# A minibinder for a ubiquinone-binding protein

A tryptophan on a loop marks one edge of this site on a ubiquinone-binding protein from Alphaproteobacteria. Nearby, strands and helices frame a surface rich in phenylalanines, where a three-helix, 63-residue binder sits. Nothing here comes from an experiment: all structures and binding effects are computed.

Target sequence: MPKRSTSVLVPFSAQQMFELVADMDRYPEFIPWLVKSRKFDVTEKGFKSEMTFAFKGLRETFCTYDEVDPPHRITISNLSGPFSHLDSEWQFIDMPNGSKVAFSIDFTFSKKLVDLAMGPVFSKASHSMVESFCKRAEQIYGS

Starting binder: MEELIRLAEEFLKNTGNKERAIEGFERLIRRYEEKEGEEDFSSPAAIFFLFFIAIVLSRILSQ

A model of the two together, with the target as the first chain:
Amino acid sequence: MPKRSTSVLVPFSAQQMFELVADMDRYPEFIPWLVKSRKFDVTEKGFKSEMTFAFKGLRETFCTYDEVDPPHRITISNLSGPFSHLDSEWQFIDMPNGSKVAFSIDFTFSKKLVDLAMGPVFSKASHSMVESFCKRAEQIYGS
Amino acid sequence: MEELIRLAEEFLKNTGNKERAIEGFERLIRRYEEKEGEEDFSSPAAIFFLFFIAIVLSRILSQ
């Protein structure tokens, strides 16, 4: 599996990027196809999430458990959905002129046929996630 | 992105037949592979869309 992780340097602090990623309630404002995203069961260690994607009357919802170590780390695991395995991790590392944002993802669809067919797309998942949040960071913090 | 959406609409017409749904999904992925070097096919919108369709197929195959 080529490219399971992506990292970039951004001109925003680790705290800024952590807050952006942890603010899941605002994901529908910039994540394509996502129509609902909310946190629940919030604790000091993290929260659960529920995300709904939609297209042409179809809706698919999945849930994750997110653990947080502010402002440096968020880990994401599968709670319910199409995956037999989901492990993702955000890291935010302060740098002299901003921060380094790293994201890794490891997932397996429960249906092996789907998992195999998604192979070509898998390598782009981490980059797409980082790109989406970097663009949002520029929109929110870049003025 | 318009082409991926058109192929997905064809996929959606066949969700009542597992074999046809699989064929539609494979066509969608094959077209993505043919175009993956192009910006419009590597955008977050395209990638998230393909994941969404994969989730739909996973649900169909679980029935």

Each mutant is compared with the reference, meaning the best design so far. All mutations are in the binder.

## Along the binder's third helix

With A45E and F51I, is the binder predicted to become less sticky? No, about equally sticky. Ile51 keeps target Met118 but lacks the ring's reach to Phe107, Phe109, Val121 and Ala125. Binder Ile55 picks up target Phe109, perhaps compensating, while Glu45 preserves the backbone hydrogen bond to target Trp33.

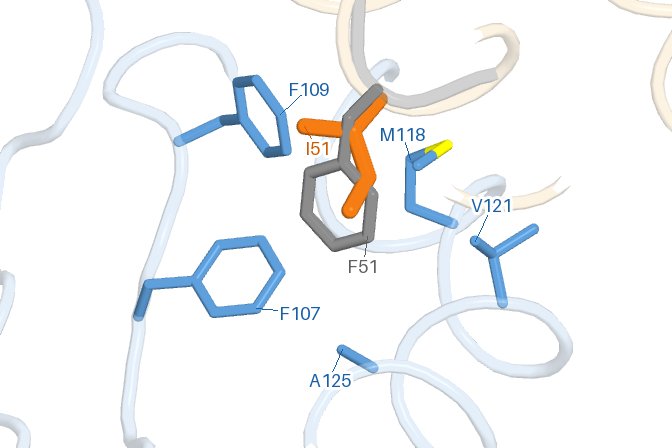
F51I beside target Phe107, Phe109 and Met118, with the old side chain gray, the new one orange and target residues blue. In every panel, a dashed line is a polar contact in that particular model; the discussion ignores those that don't recur across predictions.

Does I55M make the binder stickier? Yes, the model predicts so, and this mutant becomes the reference. Methionine keeps isoleucine's contacts with target Glu60 and Pro82 and adds Phe53. A flexible side chain with no branch next to the backbone may fit this spot more easily.

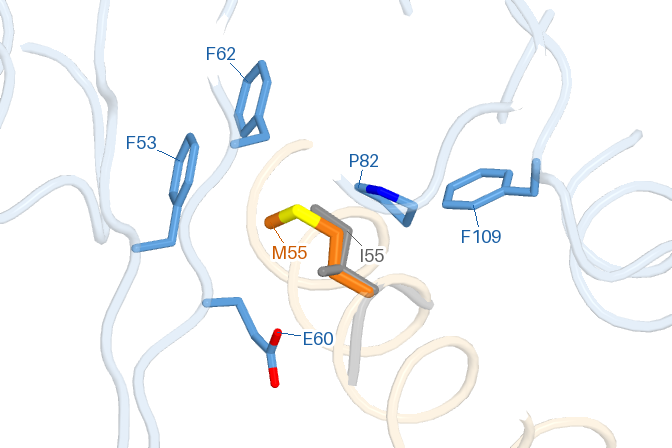
I55M among target Phe53, Glu60, Phe62 and Pro82.

Would A45E with F49L strengthen the grip? Yes, predicted binding improves, and both mutations carry forward. Glu45 keeps alanine's contacts with target Pro32 and Trp33, and Leu49 still touches target Trp33 and Phe55. Binder Ala8 and Glu9 now also meet that phenylalanine, so the first helix may settle closer, though neither mutation can be credited alone.

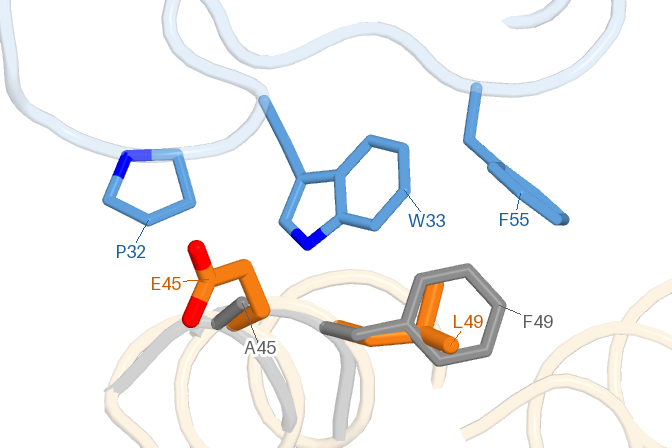
A45E and F49L near target Pro32, Trp33 and Phe55.

With P44Q and F52L, is stickiness expected to fall? No, it stays about level, and the reference stands. Gln44 only grazes target Glu131, where proline rested. Leu52 loses target Leu58 but still spans Phe53, Ala54, Phe55, Arg59 and Glu60, suggesting that leucine can do most of the ring's job.

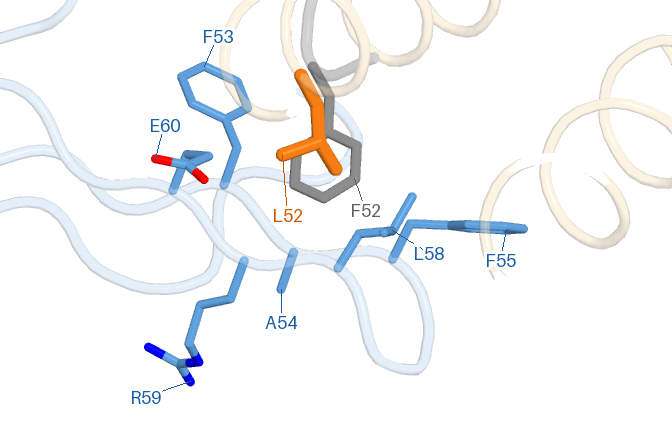
F52L against target Phe53, Ala54, Phe55, Arg59 and Glu60.

## Across the target's strands and helices

Do E9D, Y32H and F51R make the binder stickier? No, it is predicted to be less sticky. The shorter Asp9 loses the salt bridge to target Lys56, and His32 keeps target Val121 but not Pro120. Arg51 gives up packing on target Phe109 and brings a charge into oily surroundings. Any of these could contribute.

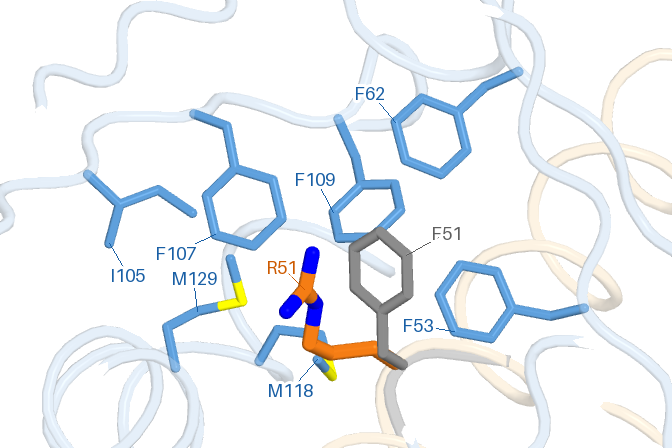
F51R near target Phe107, Phe109, Met118 and Met129.

Would F25I, E33S and L49V tighten the grip? No, modelled binding stays roughly where it was. Ile25 holds target Met118 but releases Val114 and Ala117, Ser33 leaves target Pro120, and Val49 retains target Trp33 and Phe55. New contacts, including binder Ile29 with target Ala117, may offset the losses.

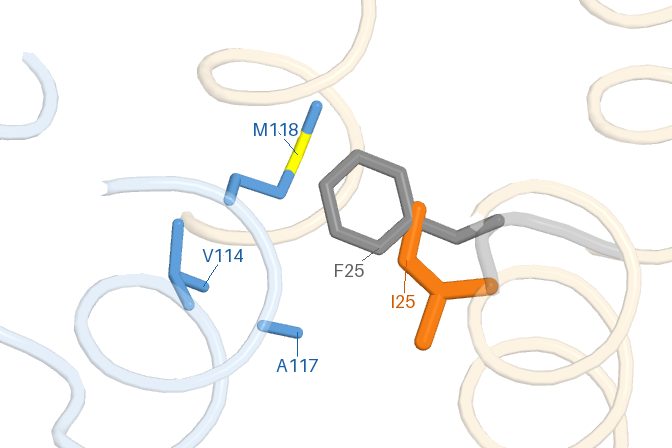
F25I beside target Val114, Ala117 and Met118.

With E45Y, F52Q and V56P, does the binder become less sticky? Yes, far less in the prediction. Tyr45 makes the same contacts as glutamate, but polar Gln52 keeps only target Phe53 from the ring's broad footprint. Pro56 adds target Leu58, yet proline lacks the backbone hydrogen a helix needs. The latter two mutations are the likelier causes.

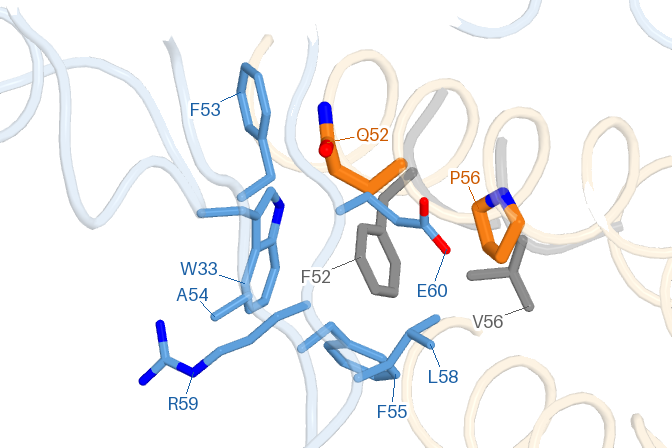
F52Q and V56P facing target Phe53, Phe55, Leu58 and Glu60.

Does F52I alone make the binder stickier? No, predicted stickiness drops. Ile52 touches target Trp33 and Phe53, leaving Ala54, Phe55, Leu58, Arg59 and Glu60. Leucine, its isomer, kept most of those contacts, so shape appears to matter as well as oiliness.

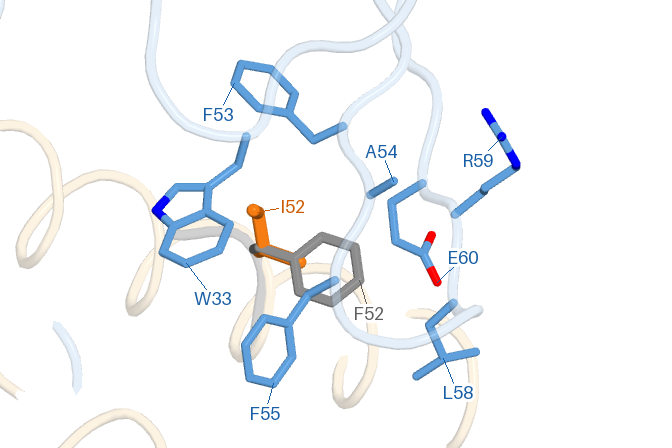
F52I among target Trp33, Phe53, Phe55 and Glu60.

Would F52M, A54R and R59Q strengthen the grip? No, the computed grip weakens greatly. Met52 loses target Arg59 and Glu60, and Gln59 gives up the salt bridge to that glutamate. Arg54 gains a hydrogen bond to the backbone of target Lys111, but puts a long, charged chain where alanine sat against target Phe109 and Met118. The binder shifts and its second helix loses contacts, possibly through crowding.

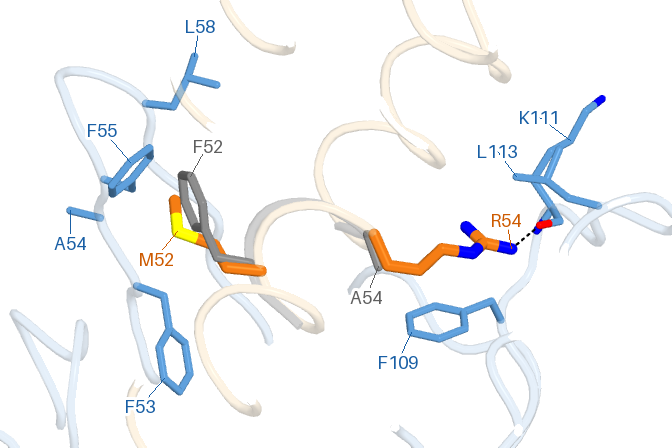
F52M and A54R with target Phe53, Phe55, Phe109 and Lys111.

With E45A and M55L, is the binder predicted to lose stickiness? No, it is about as sticky as the reference. Ala45 keeps the bond to target Trp33, which involves the backbone and so needs no glutamate. Leu55 loses target Phe53 but retains Glu60, Phe62 and Pro82. Like methionine, it has no branch next to the backbone, which may matter more than reaching that ring.

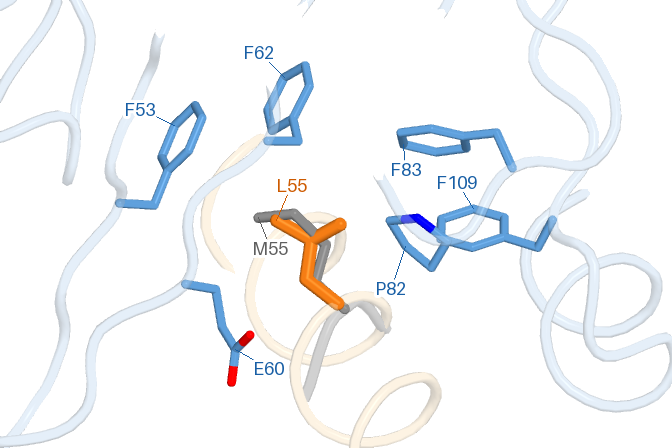
M55L beside target Phe53, Glu60, Phe62 and Pro82.

## Around the tryptophan and the neighboring helix

Does L49R make the binder stickier? No, the prediction is about unchanged. Arg49 stays on target Trp33 and trades Phe55 for Pro32. Binder Glu45 loses its backbone hydrogen bond, but binder Glu36 and Glu45 form salt bridges with target Lys124 and Lys135, respectively, which may balance the cost.

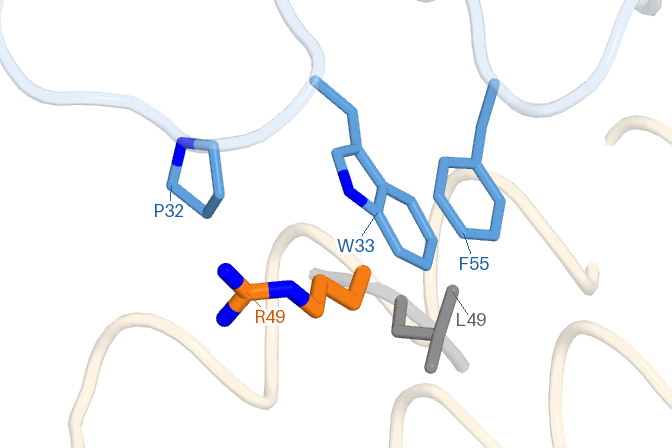
L49R near target Pro32, Trp33 and Phe55.

Would Y32D strengthen the grip? No, it weakens the modelled grip. Tyrosine lies on target Pro120 and Val121, whereas aspartate leaves both and forms a salt bridge with Lys124. An exposed charge pair, competing with water, probably cannot repay the lost ring packing.

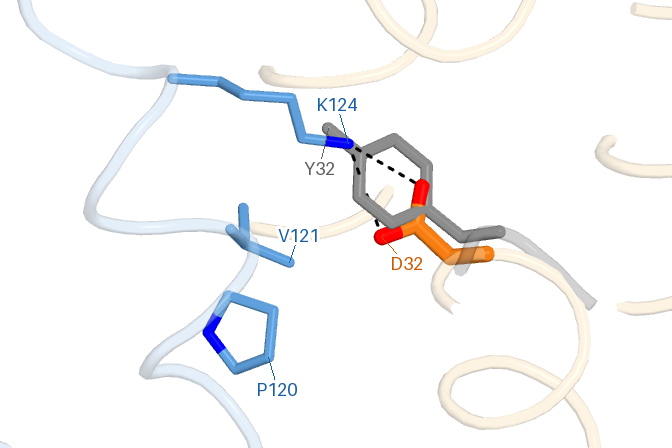
Y32D with target Pro120, Val121 and Lys124.

With F25W, I47F and L49S, is the binder expected to be less sticky? Yes, by a large margin. Trp25 loses target Val114, Phe47 exchanges target Lys124 for Ala125, and Ser49 loses target Phe55. The backbone bond from binder Glu45 to target Trp33 also disappears. Arginine at 49 tolerated those last two losses, so the larger rings or serine's small size may be involved.

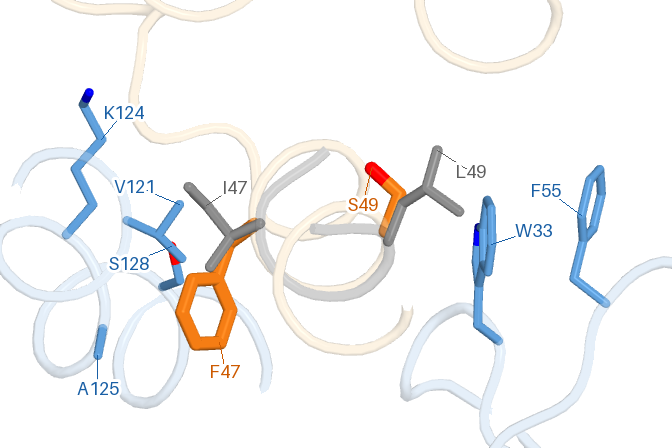
I47F and L49S near target Trp33, Phe55, Val121 and Ala125.

## The target's loops and the surfaces between them

Do L12V, F48N and S58N make the binder stickier? Yes, it is predicted to be stickier, and all three enter the reference. Val12 keeps leucine's contacts with target Phe55, Lys56 and Leu58. Asn48 gives up packing on target Ile31, Phe53 and Met129 but hydrogen-bonds to the backbone of Pro32. Where serine made only glancing contact, Asn58 bonds to the backbones of target Pro82, Ser110 and Lys111. Amides suit the unpaired backbone groups of loops, a plausible explanation, although no mutation is tested separately.

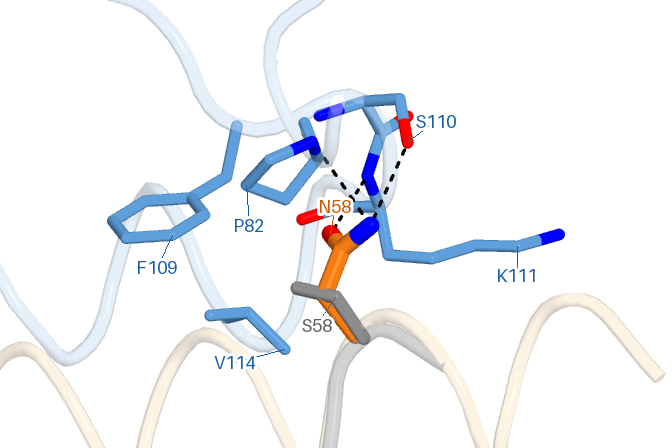
S58N among target Pro82, Phe109, Ser110 and Lys111.

Would M1L, L49I and A54I strengthen the grip? No, predicted binding is much weaker. Leu1 loses a faint contact with target Trp33, and Ile49 keeps leucine's partners. Ile54 adds target Val114 to Phe109 and Met118, while binder Ile47 leaves target Val121. These contacts hardly explain so large a drop, though extra bulk at 54 may strain the fit.

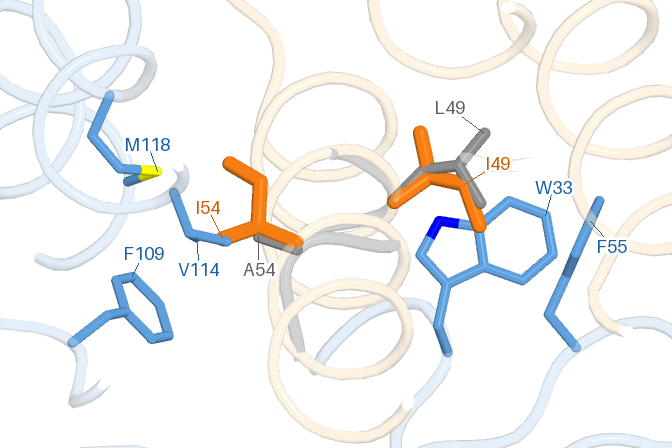
A54I and L49I with target Trp33, Phe55, Phe109, Val114 and Met118.

With I53V, does the binder become less sticky? No, it is computed to be about equally sticky. Neither side chain touches the target consistently, so trimming one carbon probably matters little.

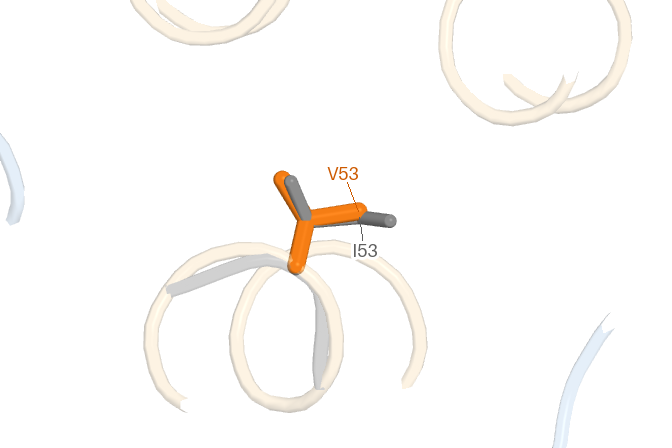
I53V, with no target residue near enough to show.

## What the target wants

The best design carries L12V, A45E, F48N, F49L, I55M and S58N. It is predicted to bind far better than the starting binder, with a confidently modelled interface.

Final binder: MEELIRLAEEFVKNTGNKERAIEGFERLIRRYEEKEGEEDFSSPEAINLLFFIAMVLNRILSQ

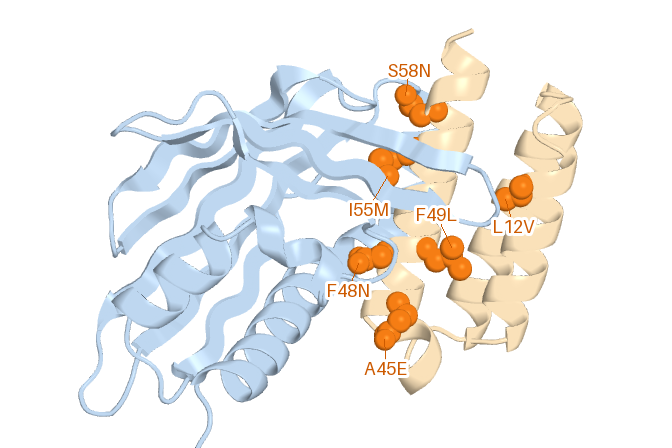
The final complex, with the target pale blue, the binder pale orange and side chains that differ from the start as orange spheres.

The predictions favor a nonpolar third helix with polar anchors on the target's loops. Binder position 52 suits phenylalanine, or perhaps leucine, spread across the target's strands. Position 55 suits methionine or leucine near target Phe62 and Pro82, and Tyr32 covers target Pro120 and Val121. Asparagines at binder positions 48 and 58, favored as part of a joint change, reach loop backbones. Positions 45 and 49, beside target Trp33, accept more variety.

The predictions argue most directly against isoleucine at binder position 52 and aspartate at 32. Combined mutants also suggest keeping Ala54 small, position 51 nonpolar and proline out of position 56, avoiding bulkier residues at 25 and 47, and preserving the salt bridges from binder Glu9 and Arg59 to target Lys56 and Glu60, respectively.